# Side-chain replacements in a nanobody against SpoVG

The site considered here, on the septation regulator SpoVG from Heliobacterium, posed a problem of mixed chemistry. Acidic and basic side chains lay among hydrophobic ones along a helix and its neighbouring strands and loops, so a binder had to cover nonpolar surface without stranding polar groups. All structures and outcomes were computational predictions, not measurements.

Target sequence: MMVTNVKLKKFDAERKVKAVVSVTLDNAFVVHDIKVVESPKGLIVTMPSRKIRSGGYRDIAHPISQEAREMISKAVLDTFERAQIEGASTL

Starting nanobody: QVQLQESGGGLVQPGGSLRLSCAASGTIISLYAMGWYRQAPGKERELVASIFSSGRTEYAESVEGRFTISRDNVKNTLYLQMNSLKPEDTAMYYCRDGIYDSWGQGTQVTVSS

The predicted pose of the binder on its target:
């Protein structure tokens, strides 16, 4: 399983949620509402989730292996960081 | 507040070397992507080197193999080692934090005989 596309939908440098991202897997399946979120330890990637009746949240889609989690997170962060760095040069 | 201060520029002959420094405060540079940019007179500012949060680096084609971006996480300082300098490398050089969109004042690099 490979990430074959990453698309940034929102970009907000002033909020904890820095971007909303769509990831395409194997040119065949898209996961929407992945987020890049600022934390005290840097940027993290969160899966789309929905509020459940008990007041918590449950992921709608998530990686089930550490390898898959790292692959998705690195692809998302690389795309986000590149957009920030390259965007500055173009104003 | 993020503050960035570049230093290390100067006048150097073609083929020479310089090391630029960018001292940062108000952020932890190892957590985010950072870049070195340059602007020559009459030209647009261009990205010359990037270091990502992962530590991966990328370079503009015009400087590949001659410039090296690095950082010292203890000193919270970004570096640009510039070797084999050419007259076309003459520009004001800036560092930038990609997350907070902060720029330094710049440091002038002039390459001429």
């Amino acid at each position: 399983m490979m990430v074959t596309n990453v698309k940034l939908k929102k970009f907000d440098a002033e909020r904890k949620v820095k971007a909303v991202v769509s990831v395409t897997l194997d040119n065949a399946f898209v996961v929407h509402d992945i987020k890049v979120v600022e934390s005290p330890k840097g940027l993290i990637v969160t899966m789309p989730s929905r509020k459940i009746r008990s007041g918590g949240y449950r992921d709608i889609a998530h990686p089930i292996s550490q390898e898959a989690r790292e692959m998705i997170s690195k692809a998302v962060l690389d795309t986000f960081e590149r957009a920030q760095i390259e965007g500055a040069s173009t104003l | 507040q993020v503050q960035l201060q570049e230093s290390g520029g100067g006048l150097v002959q073609p083929g020479g070397s310089l090391r630029l420094s960018c001292a940062a405060s108000g952020t932890i540079i190892s957590l985010y992507a950072m870049g070195w940019y340059r602007q020559a007179p009459g030209k647009e500012r261009e990205l010359v080197a990037s270091i990502f949060s992962s530590g991966r680096t990328e370079y503009a084609e015009s400087v590949e193999g001659r410039f090296t971006i690095s950082r010292d996480n203890v000193k919270n300082t970004l570096y640009l080692q510039m070797n084999s300098l050419k007259p076309e490398d003459t520009a004001m050089y800036y560092c930038r934090d990609g997350i907070y969109d902060s720029w330094g004042q710049g440091t002038q690099v002039t390459v001429s005989s």

Residues were numbered sequentially along each chain, without an antibody numbering scheme. Each variant was made from the running best and compared with it.

## L31H/G98A

In the nanobody's CDR1, Leu31 lay against target Lys41 and Gly42, while the backbone of Gly98 in CDR3 hydrogen-bonded to target Gln84. The variant outperformed the starting design in silico and became the running best. His31 kept the packing and added a hydrogen bond to the Gly42 backbone, and the new Ala98 methyl met target Gln84 and Ile85. Either replacement could have supplied the gain.

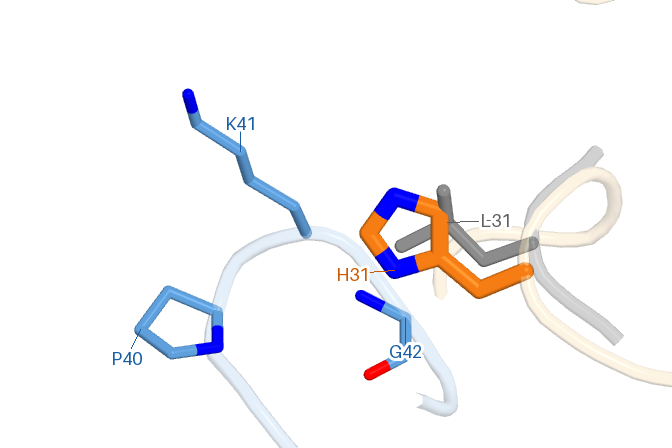
L31H beside Pro40, Lys41 and Gly42, with the old side chain gray, the new one orange and target residues blue. These views use one predicted model apiece and draw its polar contacts as dashes; only those that persist from model to model count as bonds in the text.

## S53L

Ser53 in CDR2 hydrogen-bonded to target Glu81 through both backbone and side chain. Its replacement was predicted to be very harmful. Leucine kept only the backbone bond, probably depriving the carboxylate of a well-placed donor.

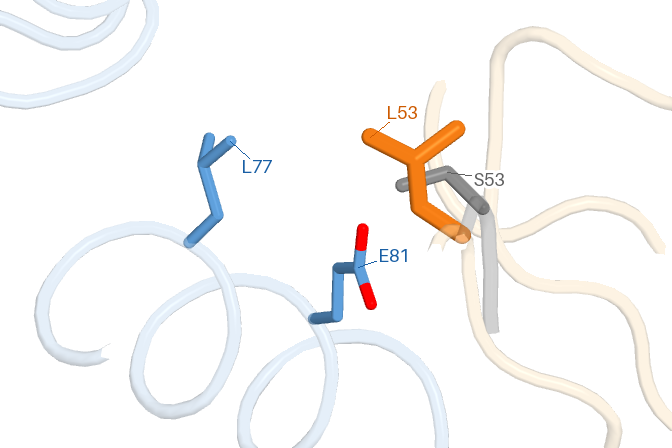
S53L near target Leu77 and Glu81.

## G35Y/R96D

Gly35 in CDR1 grazed target Ile85, and Arg96 in CDR3 bonded to the target's Gln84 backbone and rested on its Ala88. The variant underperformed severely, yielding no reliable model of the complex. Tyrosine may have crowded the helix, and aspartate lacked arginine's reach and donor groups.

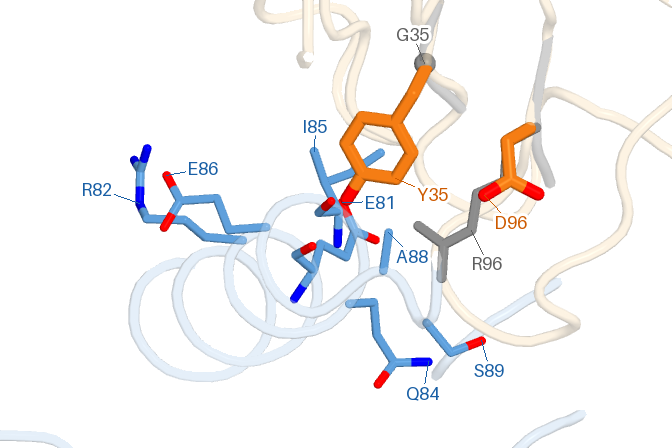
G35Y/R96D overlaid on the earlier pose, near target Gln84, Ile85 and Ala88.

## S50Q

Ser50 in CDR2 made only faint contact with target Ile85. This single replacement was predicted to be highly damaging. The nanobody could not be placed with confidence, perhaps because there was no room for a longer polar side chain.

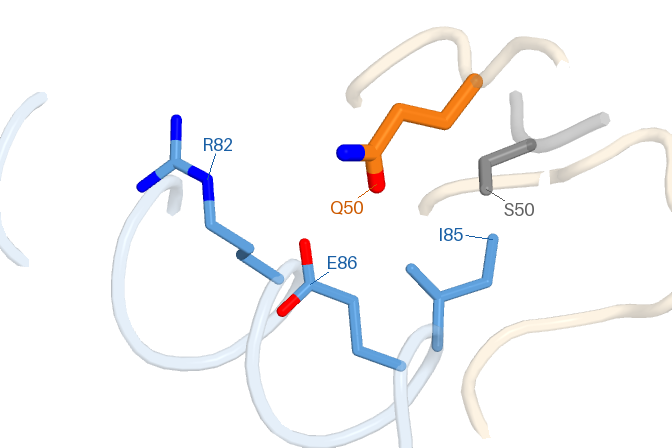
S50Q near target Arg82, Ile85 and Glu86.

## G35D/R96I

This variant also replaced Gly35, beside target Ile85, and Arg96, which bonded to the target's Gln84 backbone. It fell far short in silico, with no dependable binding pose. Both variants at these positions enlarged the glycine and removed the arginine's donors, so the two possible causes remained entangled.

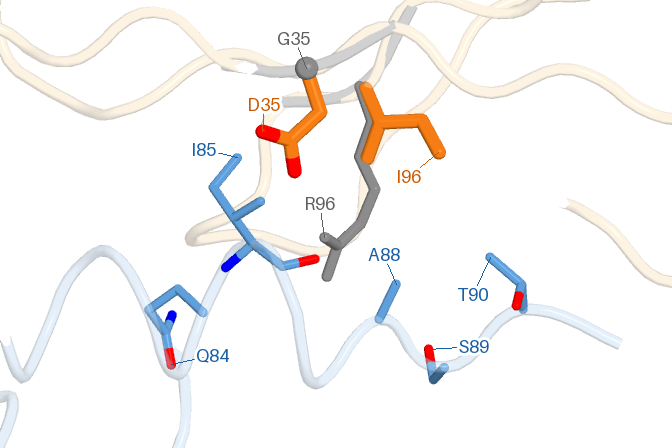
G35D/R96I overlaid on the earlier pose, near target Gln84, Ile85 and Ala88.

## S50D/Y100L

Ser50 skirted target Ile85, and Tyr100 in CDR3 hydrogen-bonded to target Glu38. The pair was predicted to be very harmful and left the pose uncertain. Aspartate would have brought charge to a hydrophobic surface, while leucine could not have bonded to Glu38 through its side chain.

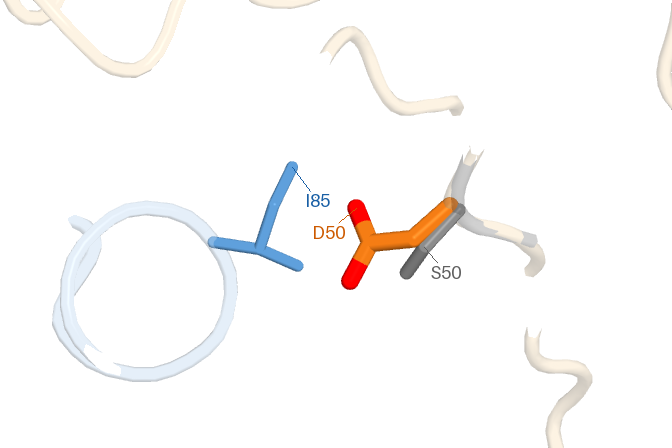
S50D overlaid on the earlier pose, beside target Ile85.

## F52P/I99T

Phe52 in CDR2 covered target Glu81 and Arg82, and Ile99 in CDR3 contacted target Lys18 and Phe80. The variant underperformed by a wide margin, and no trustworthy arrangement emerged. Both replacements reduced nonpolar surface, and proline may also have distorted CDR2.

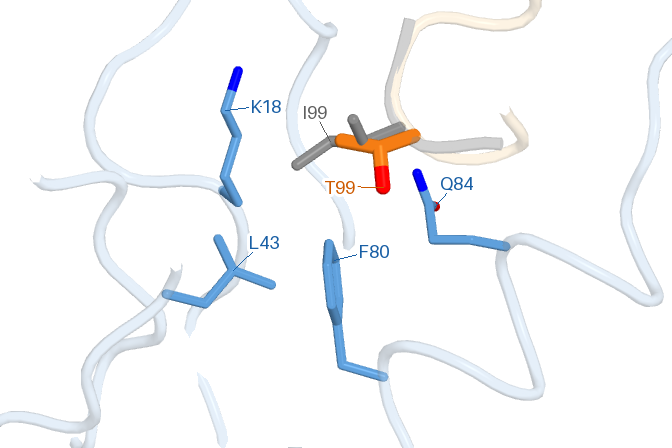
I99T overlaid on the earlier pose, near target Lys18, Leu43, Phe80 and Gln84.

## F52W/D101N

Phe52 lay across target Glu81 and Arg82, while Asp101 in CDR3 hydrogen-bonded to target Ser89. Together the replacements were predicted to be harmful. Trp52 additionally reached target Asp78, but Asn101 lost the Ser89 bond and nanobody Ala98 lost its backbone bond to target Gln84. The CDR3 losses may have outweighed the broader ring contact.

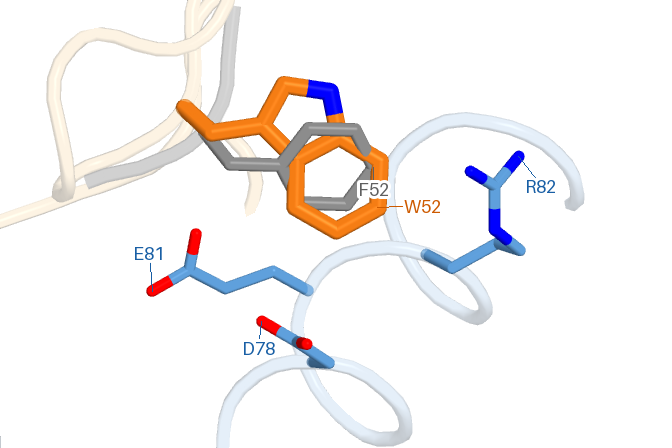
F52W near target Asp78, Glu81 and Arg82.

## I99M

Ile99 touched target Lys18 and Phe80. The methionine variant outperformed the running best in silico and took its place. Met99 retained both contacts and also reached target Leu43, suggesting that an unbranched, flexible chain fitted this recess more easily.

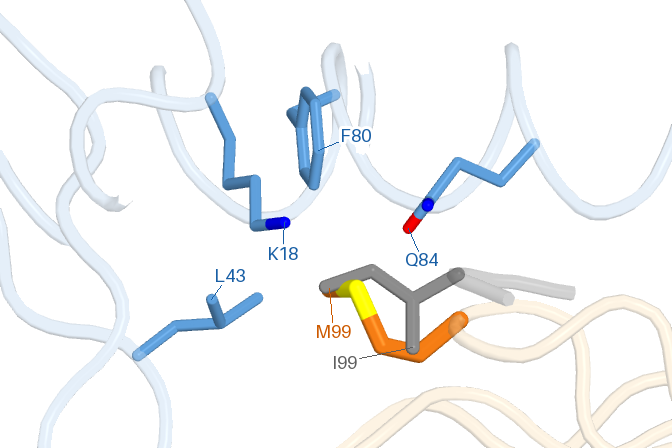
I99M among target Lys18, Leu43, Phe80 and Gln84.

## S53R/A98G

Ser53 held target Glu81 by two hydrogen bonds, and Ala98 sat against target Gln84 and Ile85. The variant underperformed badly, although Arg53 formed a salt bridge with Glu81 and touched target Leu77. Gly98 made a backbone bond to Gln84 but gave up the methyl packing. That loss or arginine's bulk could have been responsible.

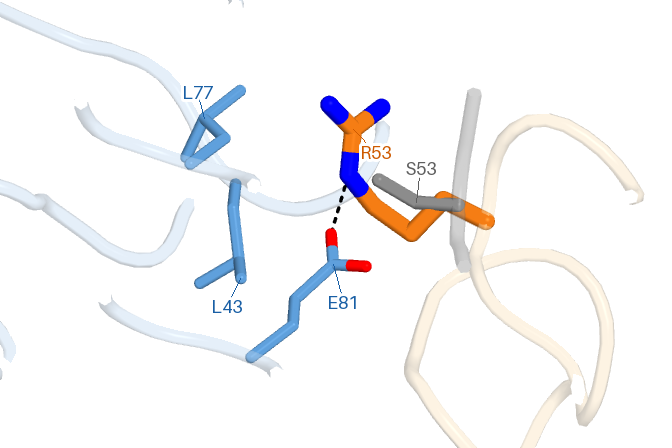
S53R near target Leu43, Leu77 and Glu81.

## F52Y

Phe52 now contacted target Asp78, Glu81 and Arg82. Adding a hydroxyl was predicted to be harmless but no better, and phenylalanine stayed. Tyr52 still covered Glu81 and Arg82, though not Asp78, so the shared aromatic ring probably did most of the work.

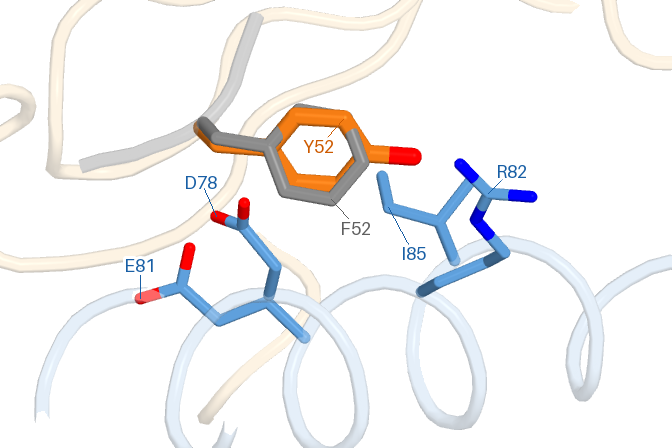
F52Y near target Asp78, Glu81, Arg82 and Ile85.

## E58V/M99L

Glu58 in CDR2 formed a salt bridge with target Arg82, and Met99 lay among target Lys18, Leu43 and Phe80. The combination was predicted to be strongly harmful. Val58 scarcely reached Arg82, and branched Leu99 lost Leu43, but neither loss could be blamed individually.

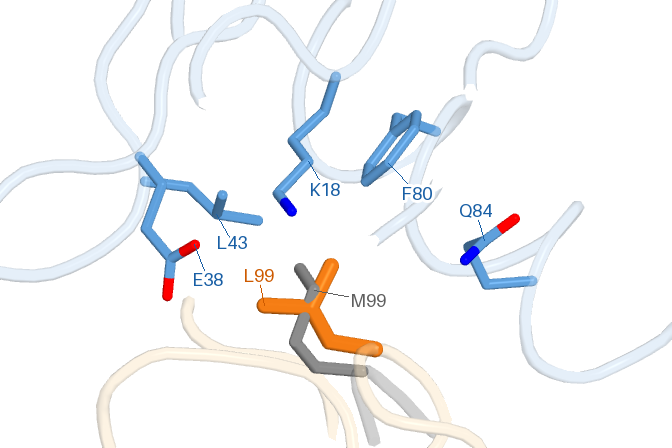
M99L near target Lys18, Glu38, Leu43, Phe80 and Gln84.

## H31F

His31 rested on target Lys41 and Gly42 and bonded to the Gly42 backbone. The variant performed about equally in silico, and histidine was retained. Phe31 preserved the packing without the hydrogen bond, implying that a ring could serve here without a polar contact.

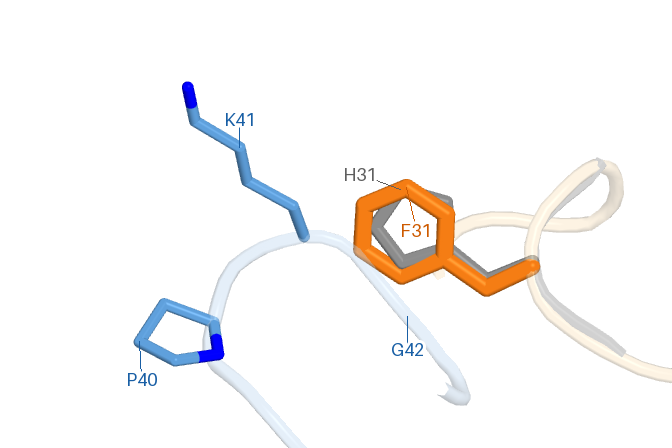
H31F beside target Pro40, Lys41 and Gly42.

## Y32H/S53L

Tyr32 in CDR1 bonded to target Glu38 and leaned on target Leu43, while Ser53 bonded to target Glu81. This variant greatly underperformed. His32 hardly touched Glu38, Leu53 lacked serine's side-chain bond, and nanobody His31 lost its bond to target Gly42. Since S53L had been very harmful alone, the cost of Y32H was unclear.

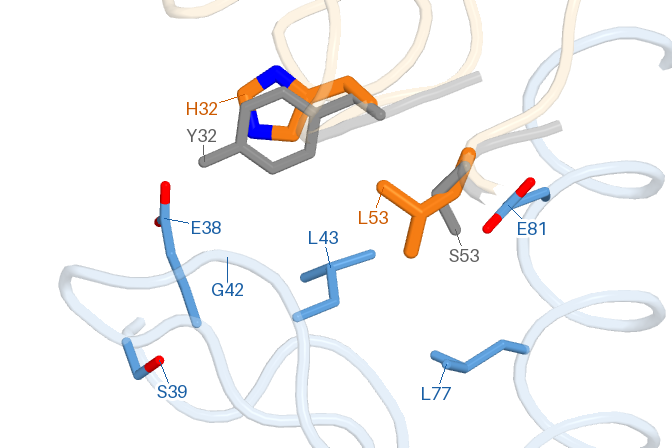
Y32H/S53L near target Glu38, Leu43, Leu77 and Glu81.

## E58Y

Glu58 was paired with target Arg82. Its replacement was predicted to be neutral and was not carried forward. Tyr58 only brushed Arg82, while nanobody Phe52 gained contact with target Ile85. The salt bridge therefore seemed dispensable, or compensated, and its loss alone was unlikely to explain E58V/M99L.

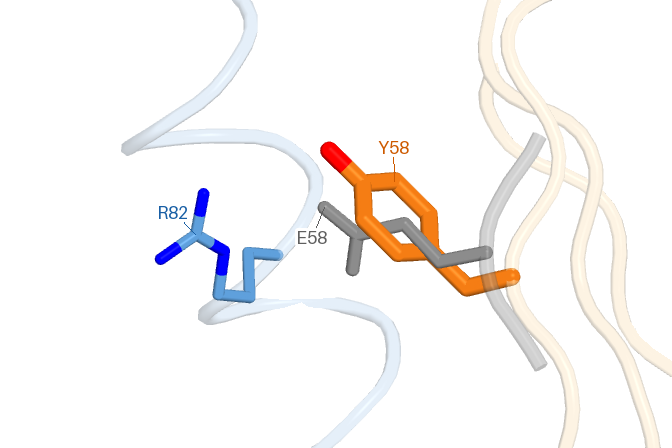
E58Y beside target Arg82.

## S54L/M99N

Ser54 in CDR2 lay just within reach of target Asp78, and Met99 contacted target Lys18, Leu43 and Phe80. The pair was predicted to be helpful and became the running best. Leu54 settled against target Lys74 and Leu77, while Asn99, also unbranched at its first side-chain carbon, traded packing for hydrogen bonds to target Glu38 and Gln84. Nanobody Arg56 lost its salt bridge to Asp78 but lay against it. The gain could have come from the new hydrophobic contact, the polar bonds or both.

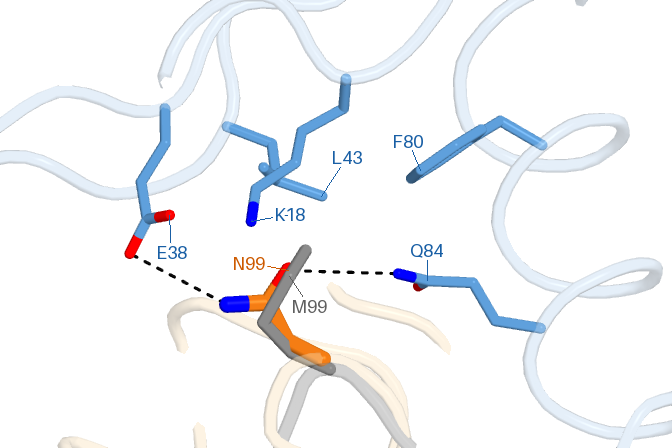
M99N among target Lys18, Glu38, Leu43, Phe80 and Gln84.

## M34P/R56K

Met34 in CDR1 had marginal contact with target Ile85, and Arg56 in CDR2 lay on target Asp78, near the like charge of target Arg82. The variant underperformed drastically and gave no credible pose. Lysine preserved the charge, so proline's disruption of the backbone was a plausible cause, though it was not tested alone.

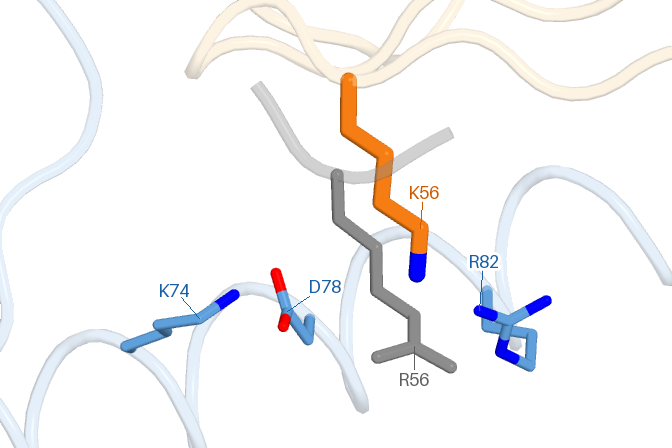
R56K near target Lys74, Asp78 and Arg82.

## The resulting design

The overall best carried L31H/S54L/G98A/I99N. It far outperformed the starting nanobody in silico, and its interface was predicted with confidence.

Final nanobody: QVQLQESGGGLVQPGGSLRLSCAASGTIISHYAMGWYRQAPGKERELVASIFSLGRTEYAESVEGRFTISRDNVKNTLYLQMNSLKPEDTAMYYCRDANYDSWGQGTQVTVSS

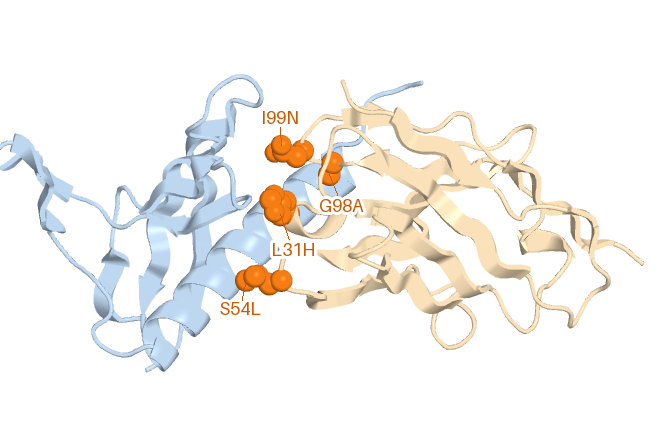
The whole final complex, with the target pale blue, the nanobody pale orange and side chains that differ from the start as orange spheres.

## What the predictions favored

The modelled interface centred on the target helix bearing Glu81, Gln84 and Ile85. The predictions favored a small hydrogen-bonding residue, Ser53, opposite Glu81, and phenylalanine or tyrosine at nanobody position 52 across Glu81 and Arg82. Target Ile85 was enclosed by the small Ala33, Ser50 and Ala98 together with framework Tyr37 and Leu47, while nanobody Arg96 bonded to the helix backbone.

Target Glu38 was served by hydrogen bonds from nanobody Tyr32, Asn99 and Tyr100. Position 99 also accepted hydrophobic packing, with methionine preferred to isoleucine. Leu54 covered target Lys74 and Leu77, although its benefit was seen only together with Asn99. Nanobody position 31 took histidine or phenylalanine against the target's Lys41–Gly42 loop, and position 58 tolerated tyrosine in place of its charge.

The clearest things to avoid, each predicted from a single replacement, were a hydrophobic leucine at nanobody position 53 and a longer polar glutamine at position 50. On the weaker evidence of paired replacements, the predictions also disfavored enlarging Gly35, removing Arg96, giving up the tyrosines that bonded to target Glu38, and introducing proline at position 34 or 52.